# Mutations in a minibinder against TonB

The target was the energy transducer TonB from Chromatiales.

Target sequence: MEADESPERVSEAATDTAADEATAAQASAESDAPTTEPGFSAGYLDNPPPAYPRASQRLREEGEVRLRVVVDREGKPVTWSVVQSSGHERLDRAAKEAVAKWRFDPATRGGEPVRGEVIVPLQFTLR

Starting binder sequence: PFNFFRFMLENVKKGNLFEDALEAIEEYLDRKGVSEEEKKEARRIADLSMDIAMRYYYVYERR

The two are predicted to dock like this:
């Protein structure tokens, strides 16, 4: 087996997703409708902080990871990418692992949920 | 051949941390005696496989 994004019949779904975003953007790109970013901080979302990697604790690695997270209309994180590394791969991986499990308030345009993105900062600080 | 995606997906389903899954892979590779270049490539593949497995499980199957 090759590592694969496998069932990439999703490219047809990606086309649908692009059409959805294009439709939402066309309906809302003229900036008539108020927009919001996805939210992740509300207590009802129950978004636990990332686990601090054991190796990072031993090595005293600290820093902040900033992730770009694409959130679908249902509030699920569908992609995540590091836009600012903490300087430590282990911390960056821990941040992605945490965010993958999170739930978001979806972005809205004119009150309707839409796909959107948000920058999520995750701080790793030892006590 | 080692199936990185299947291995990582099983770890995601069990709730195991990536750190622990990677350690298991590194132990396996050490026992096989692979070169450092091969281990570096395997770590890269493991990272990619974990990202894909997390997306597959949390976006597709469970969420």
């Amino acid at each position: 087996m090759e590592a694969d994004e496998s069932p990439e019949r999703v490219s047809e779904a990606a086309t649908d997703t692009a059409a959805d975003e294009a439709t939402a953007a066309q309906a809302s790109a003229e900036s008539d409708a108020p927009t919001t970013e996805p939210g992740f901080s509300a207590g009802y979302l129950d978004n636990p902080p990332p686990a601090y990697p054991r190796a990072s604790q031993r090595l005293r690695e600290e820093g902040e990871v900033r992730l770009r997270v694409v959130v679908d209309r249902e509030g699920k994180p569908v992609t995540w990418s590091v836009v600012q590394s903490s300087g430590h791969e282990r911390l960056d991986r821990a941040a992605k692992e945490a965010v993958a499990k999170w739930r978001f308030d979806p972005a809205t345009r004119g009150g309707e949920p839409v796909r959107g993105e948000v920058i999520v900062p995750l701080q790793f600080t030892l006590r | 051949p080692f199936n990185f995606f299947r291995f990582m997906l099983e770890n995601v389903k069990k709730g195991n941390l990536f750190e622990d899954a990677l350690e298991a892979i590194e132990e396996y590779l050490d026992r096989k005696g692979v070169s450092e270049e091969e281990k570096k490539e395997a770590r890269r593949i493991a990272d990619l496989s974990m990202d894909i497995a997390m997306r597959y499980y949390y976006v597709y199957e469970r969420r």

All structures and effects on binding described here were computed, not measured.

## Binder helix 3 near target Trp80 and Lys96

Step 1 introduced Leu22Met + Asp51Glu into the starting binder, the first reference. Leu22 had no persistent target contact, while Asp51 formed a salt bridge with target Lys96. The pair was predicted to improve binding and was carried forward. Glu51 kept the bridge, Met22 remained unengaged, and binder Val59 came to rest against target Trp80. The longer glutamate may reach the lysine more easily, although neither mutation was tested alone.

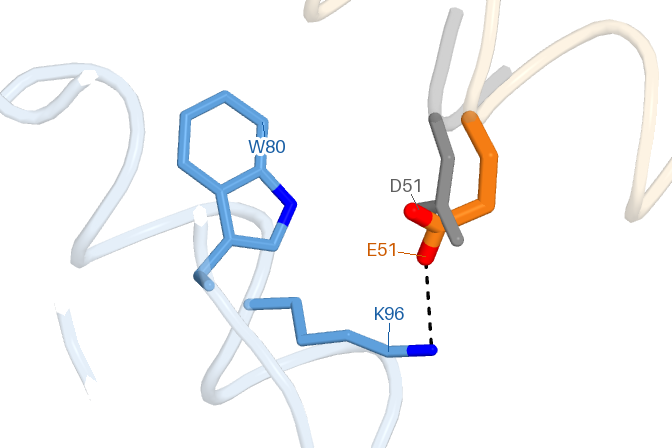
Asp51Glu beside target Trp80 and Lys96, with the old side chain in gray, the new one in orange and target residues in blue. In every panel, a dashed line is a polar contact in that particular model; the text goes by what most predictions agree on, which may be fewer bonds.

Step 2 applied Arg43Ile + Arg55Leu. Arg43 had no regular partner on the target, and Arg55 hydrogen-bonded to the backbone of target Val78. Predicted binding was far weaker, so the reference was retained. No reliable binding mode emerged. Replacing two charged residues with hydrophobic ones may have disturbed helix 3, but this step could not separate their effects.

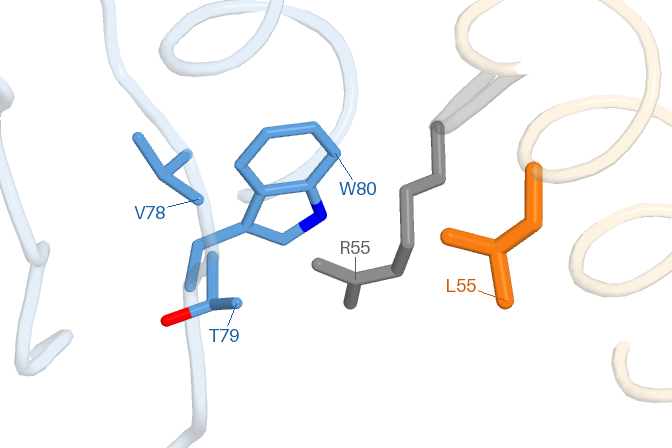
Arg55Leu near target Val78, Thr79 and Trp80.

## Binder helix 2 and the neighboring surface

Step 3 combined Leu17Gln + Glu19Ser + Arg55Leu. Leu17 grazed target Ala51, Glu97 and Lys101. Glu19 lay against target Pro53 and Arg54 and hydrogen-bonded to the backbone of Arg54 and Ala55, while binder Arg55 still bonded to target Val78. Predicted binding was stronger, and this design became the reference.

The binder shifted, placing Ser19 against target Arg90 and Leu55 against target Val78 and Trp80, with Gln17 making only light contacts. Binder Met22 reached target Arg93, and Tyr58 gained a backbone hydrogen bond with target Arg103. Binder Val59 moved from target Val78 and Trp80 to Lys76, and binder Glu23 lost its salt bridge with target Arg54. Leucine plausibly suits the nonpolar valine and tryptophan surface. Its acceptance here suggests that the loss in step 2 arose from Arg43Ile or from the different sequence context.

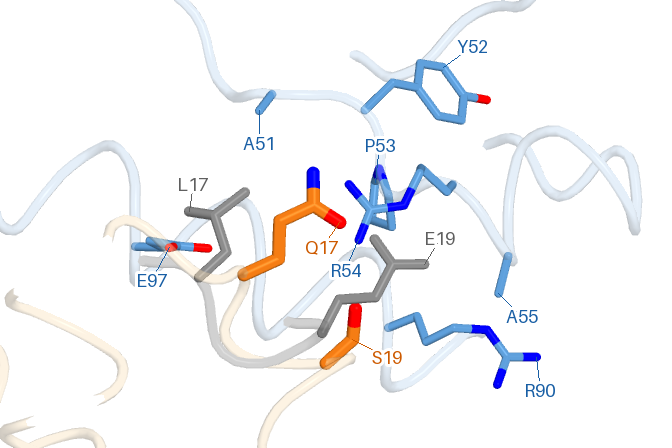
Glu19Ser and Leu17Gln with target Ala51 through Ala55, Arg90 and Glu97.

Step 4 tested Glu23Arg + Glu51Asn. Glu23 lightly touched target Ala55 and Arg90, whereas Glu51 hydrogen-bonded to target Trp80 and formed a salt bridge with Lys96. The mutations were predicted to impair binding severely and were discarded. The binder could not be placed with confidence. Asparagine cannot form the salt bridge, and Arg23 would put a positive charge near target Arg90, so either could have contributed.

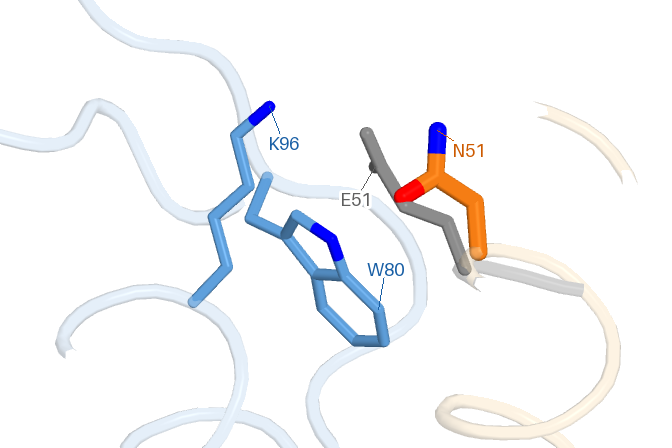
Glu51Asn overlaid on the reference pose beside target Trp80 and Lys96.

Step 5 made Phe18Glu + Ser19Gln. Phe18 rested on target Arg93 and shared a backbone hydrogen bond with Glu97, while Ser19 contacted target Arg90. Predicted binding fell sharply, leaving the reference in place. The new contacts were uncertain, but glutamate probably sacrificed aromatic packing while bringing a like charge toward target Glu97.

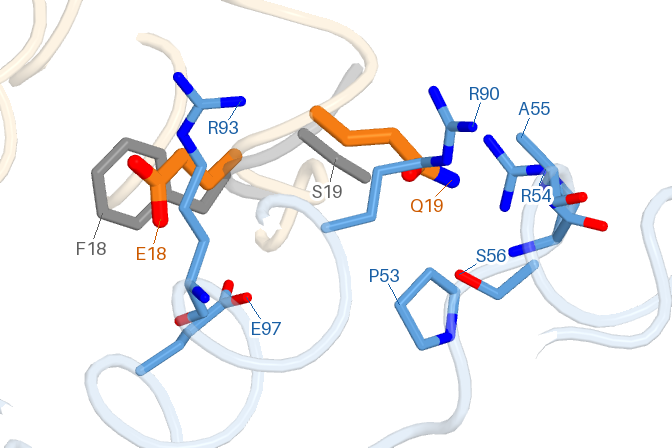
Phe18Glu and Ser19Gln overlaid on the reference pose near target Arg54, Arg90, Arg93 and Glu97.

Step 6 introduced Phe18Asp + Asp20Glu + Glu61Thr. Besides the ring on target Arg93, this replaced Asp20, which was paired with target Arg54, and Glu61, which had no lasting contact. The variant was predicted to bind much more weakly and was dropped. It had no dependable pose. Because Asp20Glu preserved the charge, exchanging the ring for an acid was again a likely cause.

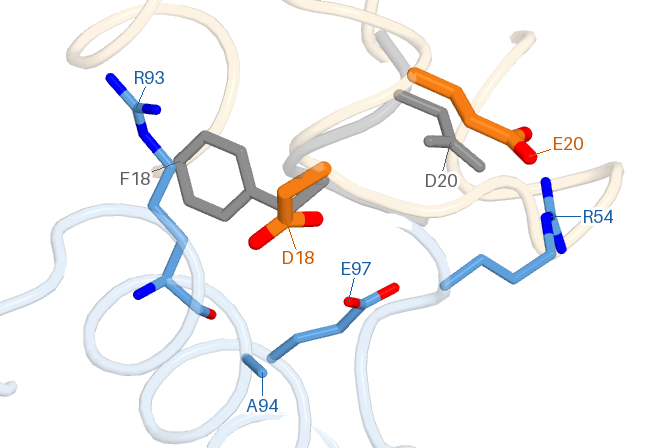
Phe18Asp and Asp20Glu overlaid on the reference pose near target Arg54, Arg93 and Glu97.

## The binder loop at position 17 and the end of helix 3

Step 7 combined Ser19Glu + Val59Pro + Tyr60Asn. Ser19 touched target Arg90, Val59 sat against target Lys76 and Pro77, and Tyr60 had no consistent partner. Predicted binding was far weaker, and none of the mutations was kept. The modelled complex was unreliable. Proline lacks the backbone amide hydrogen used in helical bonding and may have distorted the end of helix 3.

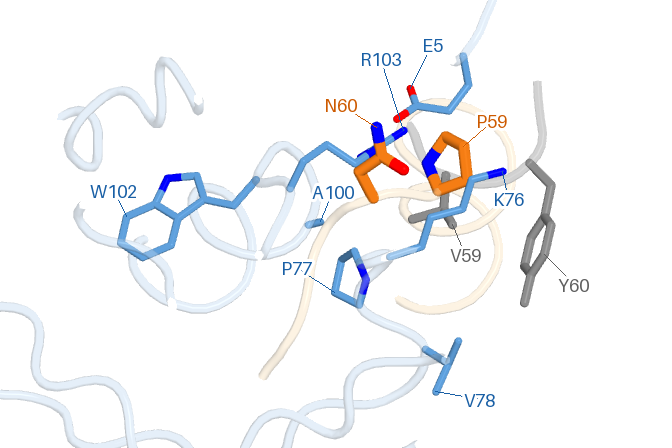
Val59Pro and Tyr60Asn overlaid on the reference pose near target Lys76, Pro77, Val78 and Arg103.

In step 8, the mutations were Gln17Tyr + Glu61Tyr. Gln17 brushed target Ala51 through Arg54 and Glu97, and Glu61 was unengaged. The pair was predicted to impair binding greatly and was rejected. No clear binding mode remained. A bulky ring might fit poorly at position 17, though there were no reliable contacts to confirm this.

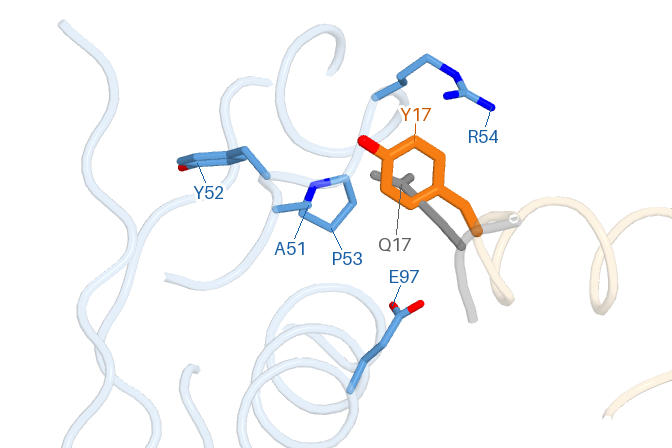
Gln17Tyr overlaid on the reference pose beside target Ala51 through Arg54 and Glu97.

Step 9 tested Gln17Ile + Met22Leu + Leu55Lys. Gln17 made the same light contacts, Met22 lay on target Arg93, and Leu55 covered target Val78 and Trp80. The reference stood, as predicted binding was much weaker. In a shifted pose, Ile17 grazed the target and Leu22 still met target Arg93, but Lys55 exchanged nonpolar packing for a hydrogen bond to the backbone of target Val78. Binder Phe18, Glu51 and Val59 lost packing against target Arg93, Lys96 and Pro77, respectively. These losses apparently outweighed the gains, which included a salt bridge from binder Glu23 to target Arg90.

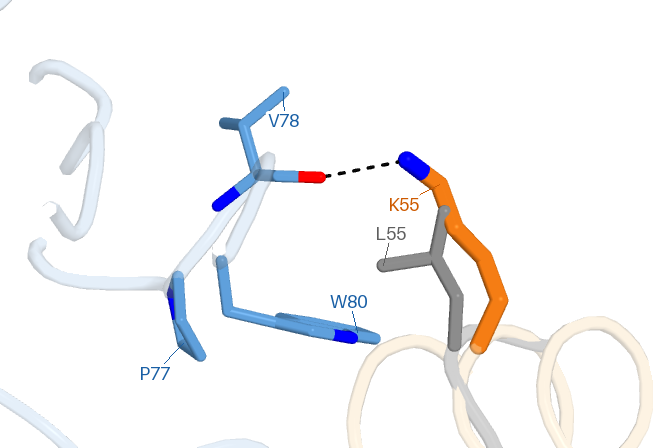
Leu55Lys with target Pro77, Val78 and Trp80.

Step 10 made Tyr60Met + Arg63Tyr at two positions without stable target contacts. A large predicted loss of binding followed, and the variant was set aside. Its placement was uncertain, and the reference contacts offered no explanation.

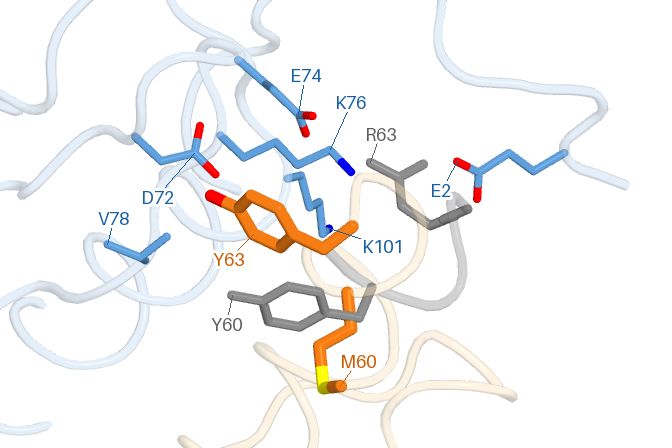
Arg63Tyr and Tyr60Met overlaid on the reference pose near target Glu74, Lys76, Val78 and Lys101.

Step 11, Glu61Leu + Arg62His, also changed residues that did not regularly touch the target. It was predicted to weaken binding markedly and was not retained. No trustworthy pose was obtained, and the cause remained unclear.

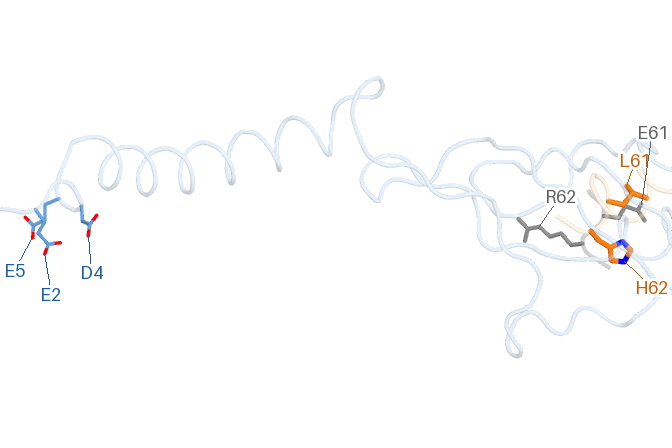
Arg62His and Glu61Leu with target Glu2, Asp4 and Glu5.

Step 12 paired Gln17Tyr + Phe18Asp, replacing the lightly engaged glutamine and the ring on target Arg93. Predicted binding was far weaker, so the reference was unchanged. The complex was poorly defined, as in earlier variants carrying either mutation. This fitted a need for an aromatic residue at position 18, without isolating it.

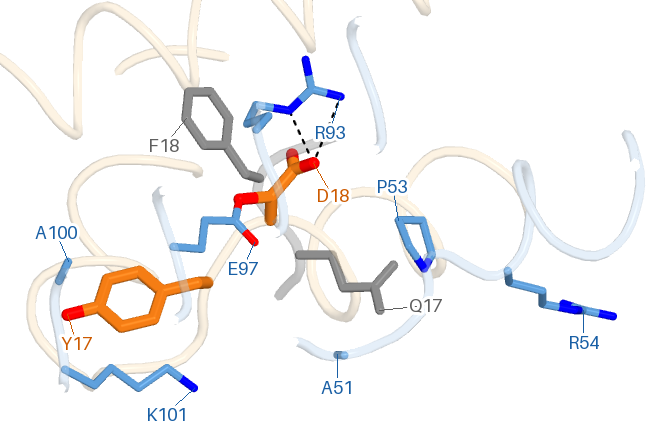
Phe18Asp and Gln17Tyr near target Pro53, Arg54, Arg93 and Glu97.

## The binder termini and the interface rim

Step 13 introduced Glu61Asn + Arg63Asn, where neither original residue held a target contact. Predicted binding was essentially unchanged, and the reference was kept. Neither asparagine engaged the target, but the binder shifted. New contacts from Gln17 to target Glu97 and Lys101, and from Ser19 to target Glu97, may have offset the loss of the salt bridge to target Arg54 and of some packing on target Arg93 and Lys96.

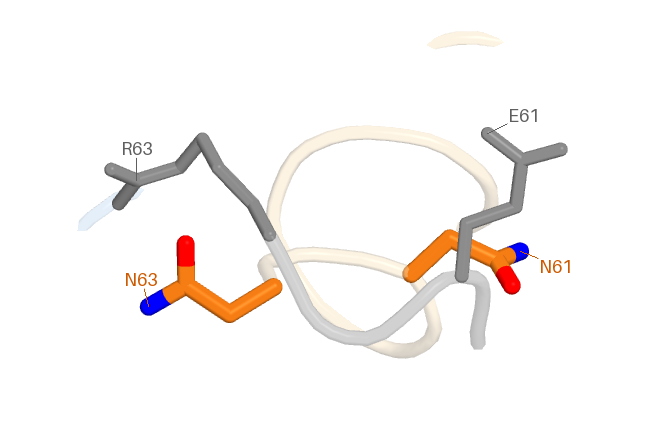
Arg63Asn and Glu61Asn, with the reference overlaid on the new pose and no target residue close enough to draw.

Step 14 applied Glu23Asp + Arg63Glu. Glu23 only skimmed target Ala55 and Arg90, and Arg63 had no fixed partner. The pair was predicted to improve binding and entered the reference. Asp23 formed a salt bridge with target Arg90, while Glu63 lightly touched target Lys76. The shorter acid may be better positioned for the arginine, and the terminal charge reversal may suit this basic surface.

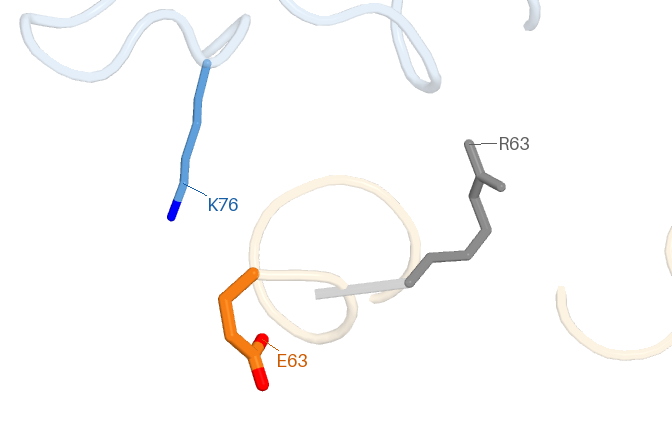
Arg63Glu beside target Lys76, with the previous binder overlaid on the new pose.

Step 15 tested Pro1His + Met50Ala, both at positions lacking sustained target contact. Predicted binding dropped steeply, and the pair was discarded. Neither new residue engaged the target, and binder Tyr58 even gained contacts with target Glu97, so the interface did not explain the result. Met50 may help support the binder's own fold.

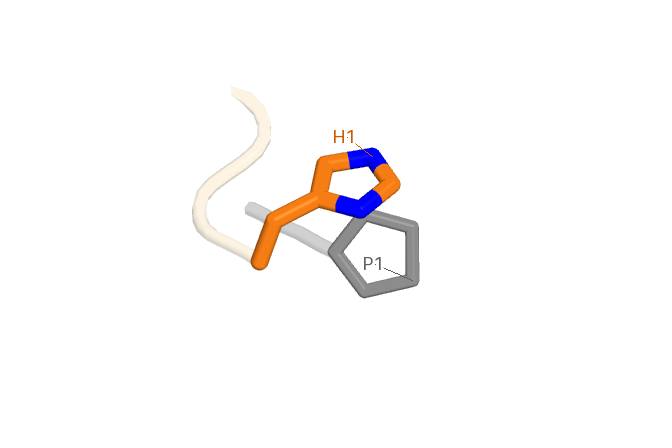
Pro1His, with no target residue close enough to draw.

## The surface around target Glu97

Step 16 made Gln17Arg + Met54Ala. In the current reference, Gln17 hydrogen-bonded to the backbone of target Tyr52 and Arg54, and Met54 nestled against target Trp80, Glu97 and Ala100. This combination was predicted to impair binding heavily and was rejected. Arg17 kept the bond to target Tyr52 and contacted Ala51, but sat near the like charge of target Arg54. Ala54 scarcely reached target Trp80 and Ala100, and binder Glu51 lost its hydrogen bond to that tryptophan. Lost packing and charge repulsion were both plausible causes.

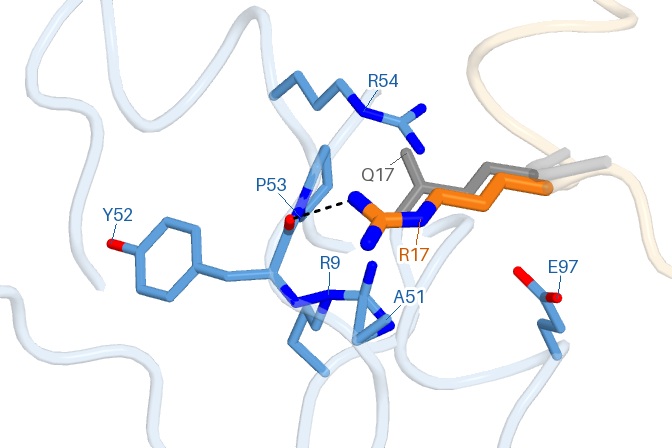
Gln17Arg near target Ala51 through Arg54 and Glu97.

Step 17 introduced Phe18Tyr + Tyr60Leu. Phe18 lay against target Arg93 and Glu97, with a backbone hydrogen bond to the latter, while Tyr60 was unengaged. Predicted binding was stronger, and both mutations were adopted. Tyr18 preserved the phenylalanine's contacts, Leu60 found no lasting partner, and binder Leu55 lost its packing on target Val78. Retaining the ring probably made the change tolerable, but the contacts did not account for the gain.

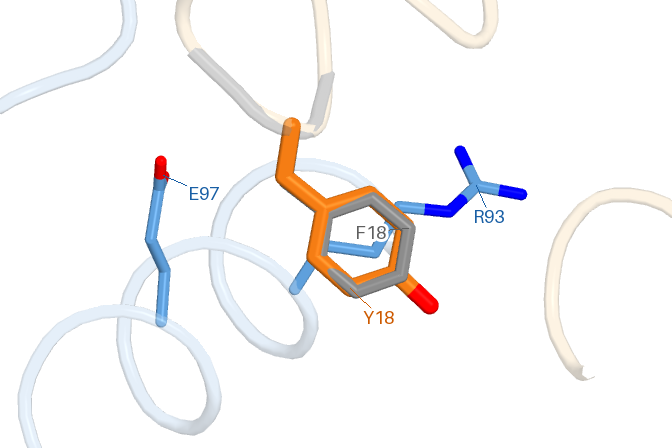
Phe18Tyr beside target Arg93 and Glu97, with the previous binder overlaid on the new pose.

## The whole interface

The design from step 17 was the best overall, with a confidently modelled interface and far stronger predicted binding than the start. It carried Leu17Gln + Phe18Tyr + Glu19Ser + Leu22Met + Glu23Asp + Asp51Glu + Arg55Leu + Tyr60Leu + Arg63Glu.

Final binder sequence: PFNFFRFMLENVKKGNQYSDAMDAIEEYLDRKGVSEEEKKEARRIADLSMEIAMLYYYVLERE

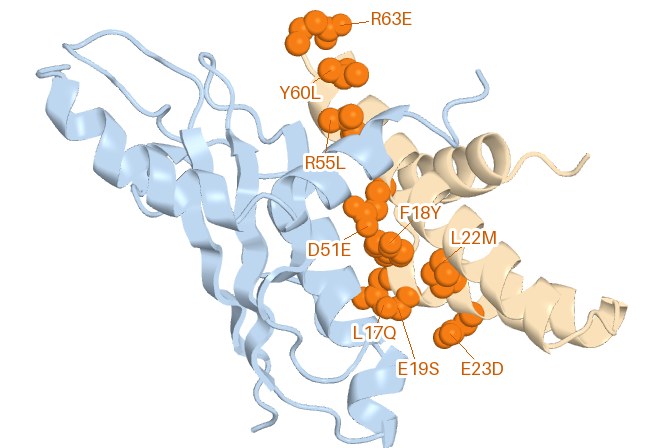
The final complex, with the target in pale blue, the binder in pale orange and side chains that differ from the start as orange spheres.

The predictions favor a binder that meets this basic site with acids: Asp20, Asp23, Asp47 and Glu51 paired with target Arg54, Arg90, Arg93 and Lys96, respectively. They also favor nonpolar side chains around target Trp80, supplied by binder Met54, Leu55 and Val59, with Tyr58 lying on target Ala100 and Lys101. On helix 2, the preferred arrangement has an aromatic residue at position 18 and Met22 against target Arg93, with the small Ser19 beside target Arg90. A neutral, polar Gln17 sits in the adjoining loop.

The predictions disfavored variants with an acid at binder position 18, a positive charge at 17, 23 or 55, tyrosine at 17, no acid at 51, alanine at 50 or 54, or proline at 59. Since mutations always came in groups, each of these preferences is an inference. Positions outside the interface also call for care, as several steps confined to them produced large predicted losses.